The target was a STAS domain-containing protein from Pseudomonadota.

Target sequence: MNGKNAQMFEIQLGPSGEVVMAGRLDATQCDGALRFLEAVAAPRVIDLARLEYIASSGLRVFLLTQKRVRGSGAGLRLINVPPQIHDIFRYAGFDRIIDMSRAAG

Starting binder: QPQSAEEVVDSFWEELLSVDIEDLTREALERLVRKALRAAKGNAKMKRAVQIFPDFFKDEDARKIFIEMLFENQ

Predicted structure:
């Protein structure tokens, strides 16, 4: 029972209505993450505290969701972004189009 | 002398944003990515950081959406 060291990707609503992502958002998880986000009426805040990994293909999830949300006059905010994930967003330029804050450090 | 990953990434985005959006063809973006990769030579962390550009820009629809949003936020 102790062989698990990589978190399977999970996405769910948190107690305050935020979207919570955990584990590894890789290419195989992207369609499911997009479907979840499309089903949420007004996704505004995504908590990334437990996200361990994001593949470059996973950036599409955030891009398409931000495009949709901005079309209704709002914007996504990513919170508790772990440093390694924040670096990926910064290197890909996503911090220039999506509001985000790093995990407290 | 070597640049930090942050300097390479910042230079890439400054250069990309300095051209008109109509001139940002796939070929122009690939040229900018190759320039960033040359600047990252010999630095494995920086190479990985820059590799995100080629993987993301292969998706034509995502690329167009991202670039349009990027210019909207200037």
């Amino acid at each position: 029972m102790n062989g698990k060291n990589a978190q399977m990707f999970e996405i769910q609503l948190g107690p305050s209505g935020e979207v919570v992502m955990a584990g590894r958002l890789d290419a195989t998880q992207c369609d499911g993450a997009l479907r979840f986000l499309e089903a949420v009426a007004a996704p505004r805040v995504i908590d990334l505290a437990r996200l361990e990994y994001i593949a470059s293909s996973g950036l599409r999830v955030f891009l398409l969701t931000q495009k949709r949300v901005r079309g209704s006059g709002a914007g996504l905010r990513l919170i508790n972004v772990p440093p390694q994930i924040h670096d990926i967003f910064r290197y890909a330029g996503f911090d220039r189009i999506i509001d985000m804050s790093r995990a407290a450090g | 002398q070597p640049q930090s990953a942050e300097e390479v990434v910042d230079s890439f985005w400054e250069e990309l944003l300095s051209v008109d959006i109509e001139d940002l063809t796939r070929e122009a973006l690939e040229r900018l990515v190759r320039k960033a990769l040359r600047a990252a030579k010999g630095n494995a962390k920086m190479k990985r950081a820059v590799q995100i550009f080629p993987d993301f820009f292969k998706d034509e629809d995502a690329r167009k959406i991202f670039i349009e949003m990027l210019f909207e936020n200037q």

All structures and outcomes here were computed, so each verdict reflects a predicted interface rather than a measured affinity.

## Variant 1

F56->V/D59->S scored below the parent, our starting binder. In helix 3, F56 had packed against target L63 and F94, whereas the smaller valine only grazed target Y91. The loop serine gave up D59's salt bridge to target R60, and the pose shifted. Either loss could have mattered.

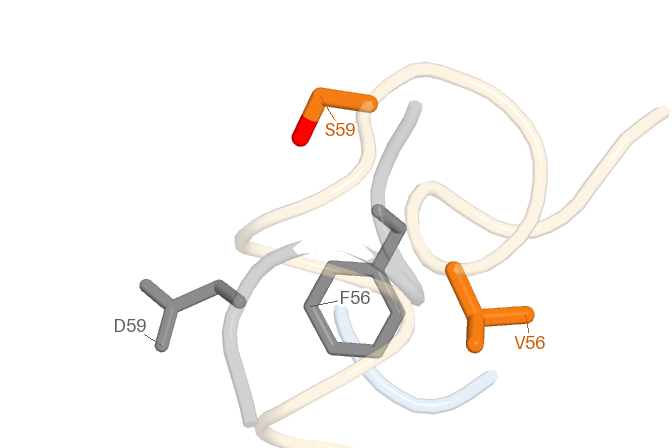
F56->V/D59->S, with the old binder laid onto the new pose, old side chains gray and new ones orange; target residues, blue in these close-ups, are too distant to appear. These views use one predicted model apiece and draw its polar contacts as dashes; the text follows the consensus of the predictions, so the two can differ.

## Variant 2

L17->K/A49->T/F66->L came out behind in the prediction, with no reliable binding mode. The binder's L17 had been peripheral, but A49 had rested on target Y91, and F66, in helix 4, on target L63, G93, F94 and I97. Leucine may have underfilled that hydrophobic patch.

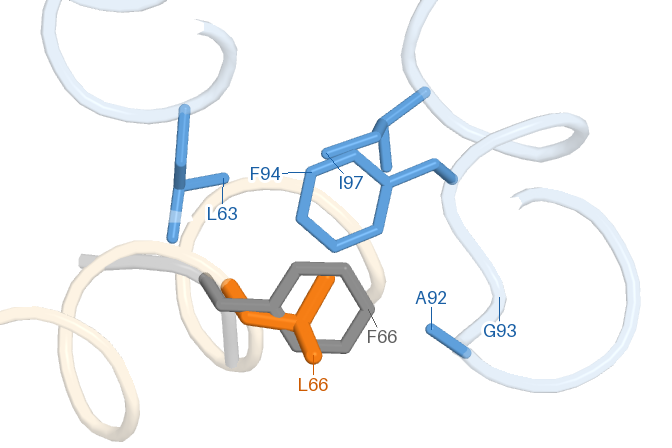
F66->L beside target L63, A92, G93, F94 and I97.

## Variant 3

E6->Y/F66->L was predicted to be strongly deleterious, and the binder could not be placed confidently. Its E6, in helix 1, had only brushed target R90 and Y91, so suspicion fell on the recurring loss of F66.

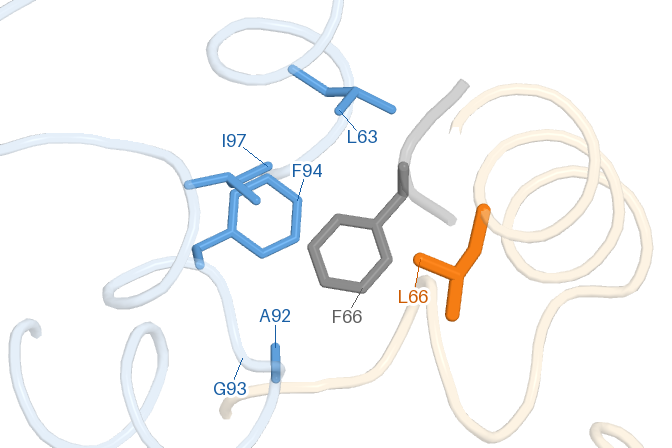
F66->L on the parent's pose, with target L63, A92, G93, F94 and I97.

## Variant 4

F66->G alone scored far below the parent, leaving no trustworthy pose. Glycine removed the ring that had covered the target's patch around F94, and it also tends to destabilize helices. Here the cost belonged to binder position 66.

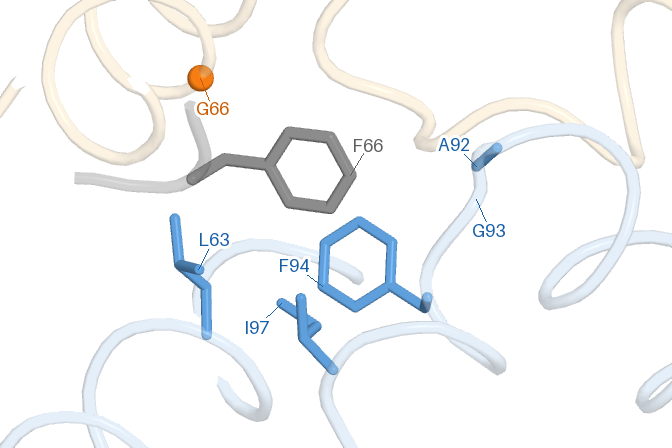
F66->G on the parent's pose, with target L63, A92, G93, F94 and I97.

## Variant 5

E15->D came out ahead in the prediction and became the parent. Neither acid made lasting target contact from helix 1, and binder M69 lost its packing against target R70, so the contacts did not explain the gain.

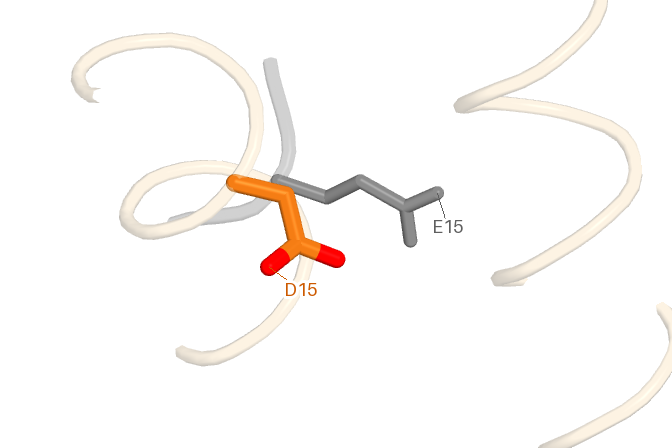
E15->D, with no target residue close enough to draw.

## Variant 6

I52->M/M69->L fell far behind in the prediction, without a credible pose. In this parent, I52 had only skimmed target A92, while M69 had stretched from helix 4 across target L63, Q66, K67 and I97. Branched leucine perhaps fitted that surface less well than flexible methionine.

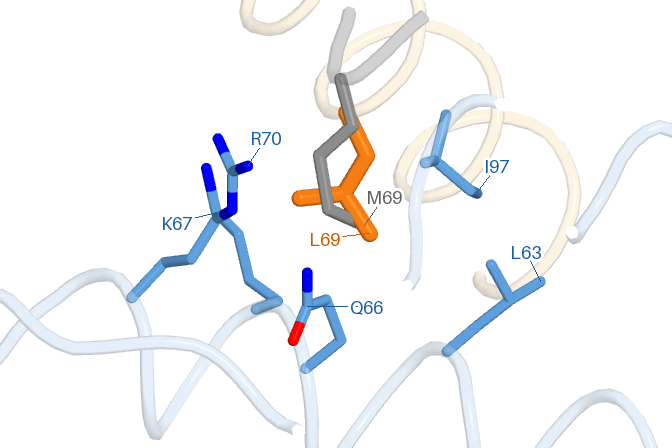
M69->L near target L63, Q66, K67, R70 and I97.

## Variant 7

D10->Q/F56->M/L70->I was predicted to be deleterious. Neutral glutamine lost the salt bridge from helix 1 to target R90. Methionine kept target F94 but not L63, and isoleucine preserved the packing on target R96 and I97. Other contacts were rearranged too, leaving no single culprit.

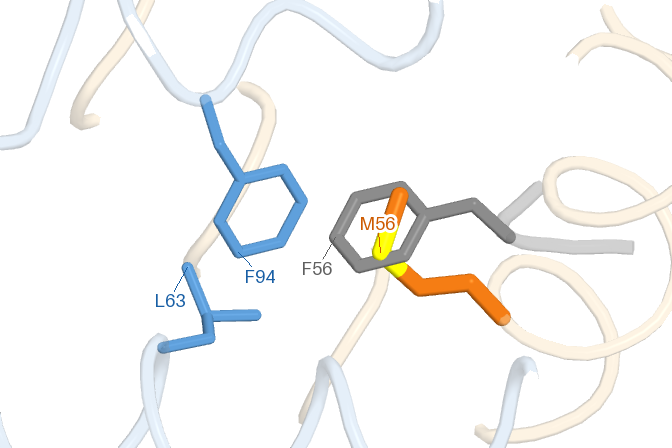
F56->M with target L63 and F94.

## Variant 8

I65->D/M69->L scored far below the parent, and no dependable pose emerged. I65, in helix 4, had lain against target L63 and K67. Aspartate would suit that leucine poorly, although the change at binder position 69 was also suspect.

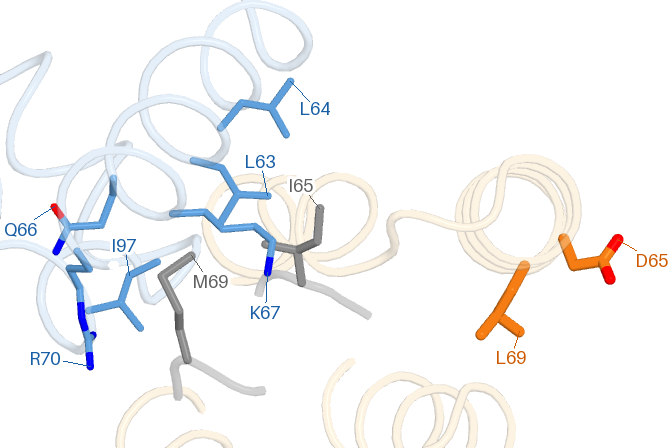
I65->D/M69->L on the parent's pose, with target L63, L64, Q66, K67, R70 and I97.

## Variant 9

The single substitution W13->E was predicted to be strongly deleterious, leaving the binder's placement uncertain. From helix 1, the tryptophan had covered target A92, G93 and R96. Glutamate might have paired with the arginine, but charge apparently could not replace a broad aromatic face.

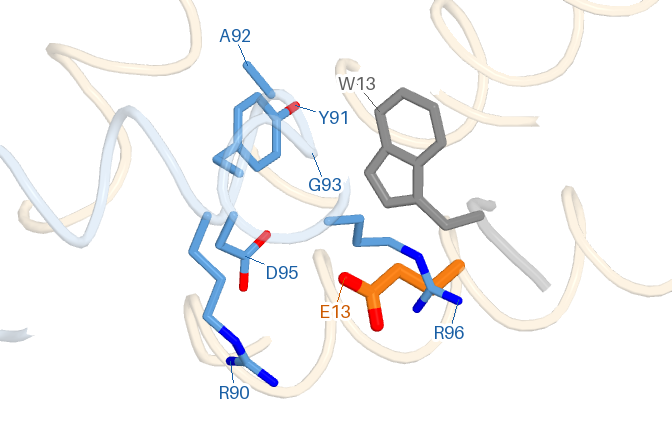
W13->E near target R90, Y91, A92, G93, D95 and R96.

## Variant 10

I52->M/F53->L/F56->L, all in helix 3, scored far above the parent and replaced it. Methionine reached target A55, S56, L59 and I88, where isoleucine had scarcely engaged. Binder position 53 moved from target Y91 to A92, and leucine 56 retained target F94.

Binder K45 also gained packing on target D87, and M46 on target Y91, while binder D10 formed a salt bridge with target R96. The smaller leucines may have let the helix settle around the methionine, but no substitution was tested alone. Since I52->M had also appeared in variant 6, its companions seemed to matter.

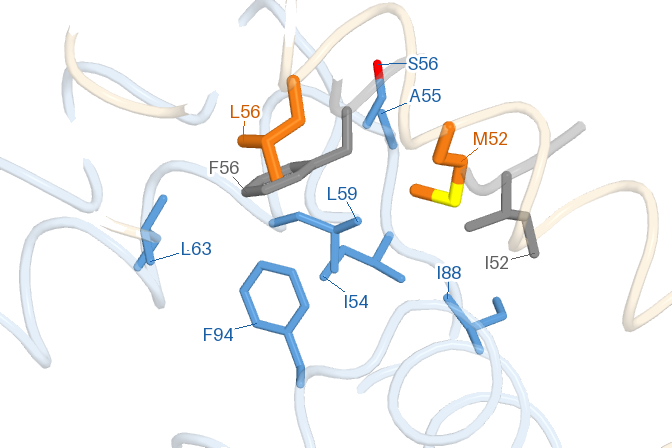
I52->M/F56->L among target I54, A55, S56, L59, L63, I88 and F94.

## Variant 11

With L70->F, the binder came out far behind in the prediction. Both side chains packed from helix 4 onto target R96 and I97, while binder K45 lost its packing on target D87. The ring may have been too bulky, though these contacts hardly explained so large a drop.

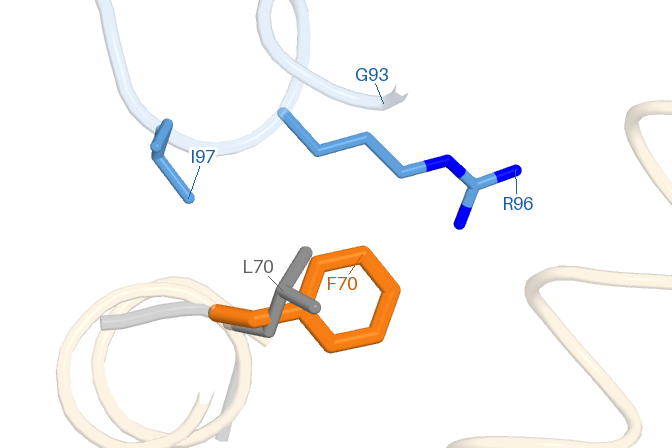
L70->F beside target G93, R96 and I97.

## Variant 12

K45->R/M52->L/L53->Y scored below the parent and adopted a different pose. Arginine exchanged the salt bridge to target D87 for one to D95, but approached the like-charged target R90. Leucine left methionine's site around target L59 for A92. Tyrosine's new hydrogen bond to the target A92 backbone apparently did not compensate.

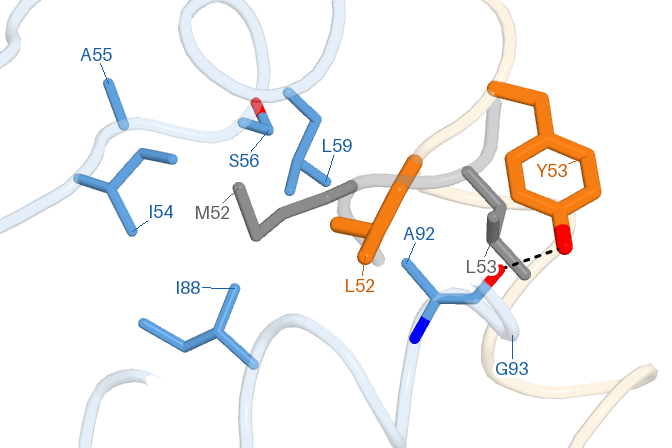
M52->L/L53->Y with target I54, A55, S56, L59, I88, A92 and G93.

## Variant 13

L53->Y/M69->N was predicted to be strongly deleterious and yielded no convincing pose. Tyrosine added bulk where leucine had met target A92. Short, polar asparagine probably could not reproduce methionine's packing on target Q66, K67 and I97.

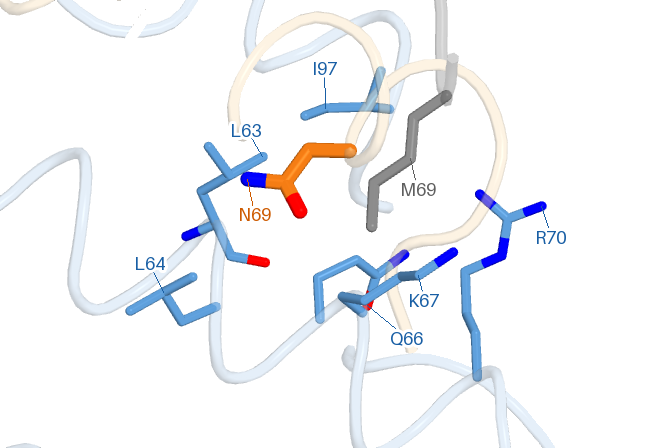
M69->N on the parent's pose, with target L63, L64, Q66, K67, R70 and I97.

## Variant 14

V8->I/M46->L was predicted to be beneficial and was carried forward. Position 8, in helix 1, stayed clear of the target, and leucine 46, in helix 3, kept methionine's contact with target Y91. Binder A49 lost its packing on target I88. Better packing within the binder was possible, but the contacts offered no explanation.

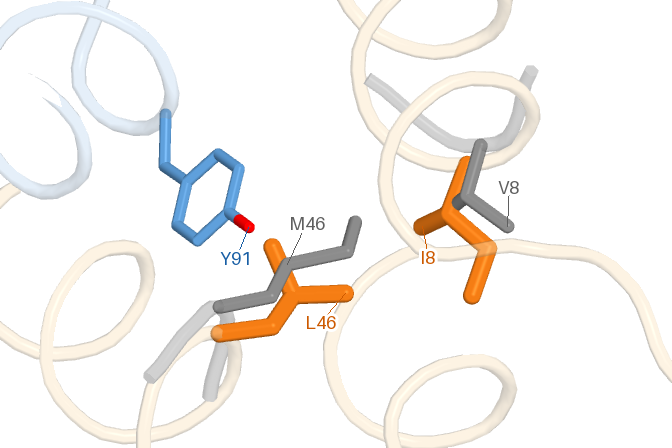
V8->I/M46->L with target Y91.

## Variant 15

K45->L/M69->L landed far behind in the prediction, with its pose unresolved. The binder's lysine had both packed against target Y91 and paired with target D87, and leucine could not supply the charge. Losing binder M69 again clouded the attribution.

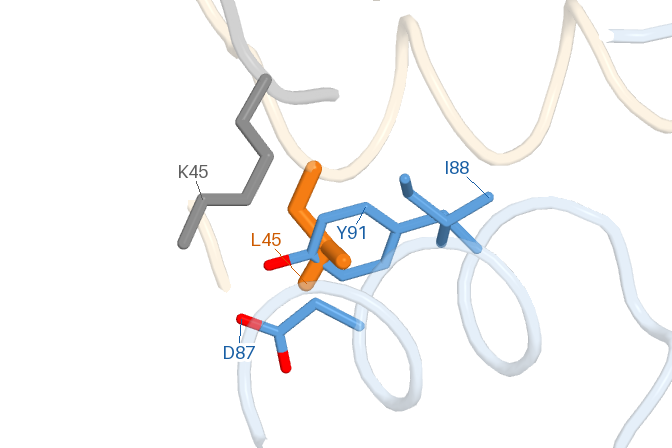
K45->L on the parent's pose, with target D87, I88 and Y91.

## Variant 16

E6->D/A62->I/M69->L scored far below the parent. Aspartate gained a salt bridge to target R90, and isoleucine, in helix 4, reached target L64. However, leucine 69 missed target L63, binder K45 lost its packing on target D87 and Y91, and binder D55 its packing on target S56. The new contacts seemed not to repay those losses.

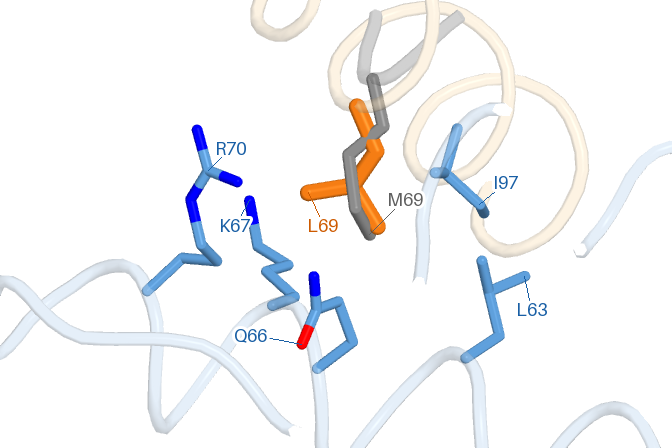
M69->L beside target L63, Q66, K67, R70 and I97.

## Variant 17

A49->G/N73->S came out behind in the prediction. Without alanine's methyl group, helix 3 position 49 made only glancing contact with target Y91. In helix 4, serine kept the hydrogen bond to the target R96 backbone but lost the one to target R70, plausibly for lack of reach.

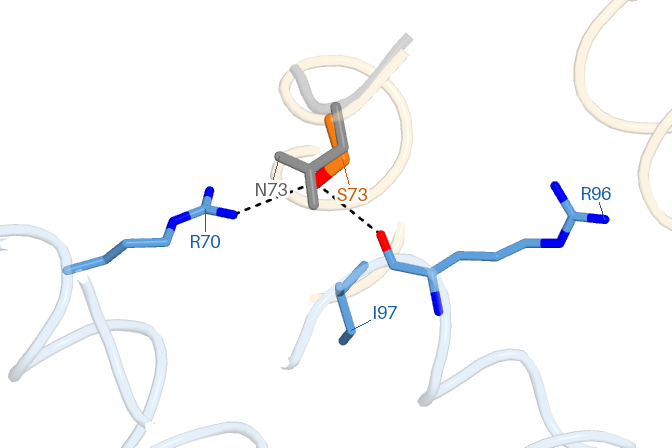
N73->S with target R70, R96 and I97.

## Variant 18

E6->D/W13->V/I65->D was predicted to be strongly deleterious. The aspartates formed salt bridges with target R90 and K67, respectively, but binder D10 lost its own to R90. Valine hardly reached target R96, and aspartate 65 gave up target L63. Added charge pairs again appeared a poor exchange for packing.

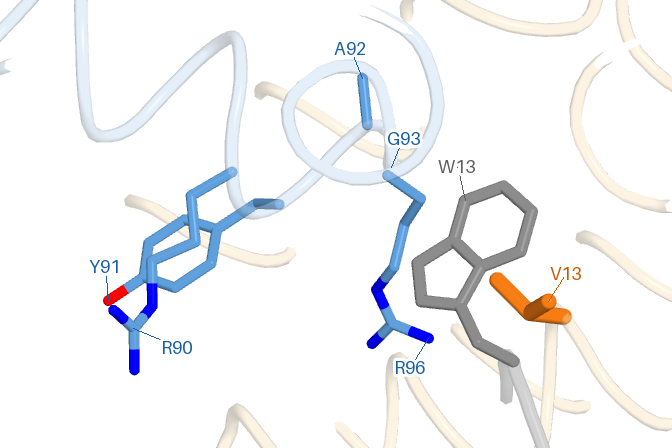
W13->V near target R90, Y91, A92, G93 and R96.

## What the predictions favored

The best design was variant 14, carrying V8->I/E15->D/M46->L/I52->M/F53->L/F56->L. It scored far above the starting binder, with a confidently predicted interface.

Final binder: QPQSAEEIVDSFWEDLLSVDIEDLTREALERLVRKALRAAKGNAKLKRAVQMLPDLFKDEDARKIFIEMLFENQ

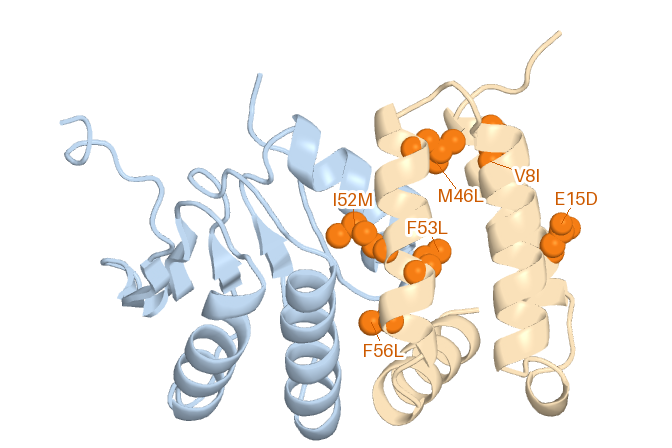
The final complex, with the target pale blue, the binder pale orange and side chains differing from the start as orange spheres.

The predictions favored broad nonpolar coverage of this target. Single substitutions supported aromatic side chains at binder W13, over target A92, G93 and R96, and at binder F66, over target L63, F94 and I97. Beside them, binder position 70 preferred leucine to phenylalanine.

Evidence elsewhere came from combinations. In helix 3, the favored set was a long methionine at 52, reaching target L59 and I88, with leucines at 53 and 56, while binder A49 and L46 met target Y91. In helix 4, hydrophobic I65 and flexible M69 lay against target L63 and K67. Every variant replacing binder M69 fell far behind, although none changed it alone.

Complementary polar groups surrounded this packing: binder D10 with target R90, binder K45 with target D87, binder D59 with target R60, binder E68 with target K67, and binder E72 and N73 with target R70. The predictions favored keeping such pairs, and argued against shrinking the aromatic anchors, enlarging binder position 70, or trading hydrophobic contact for extra salt bridges.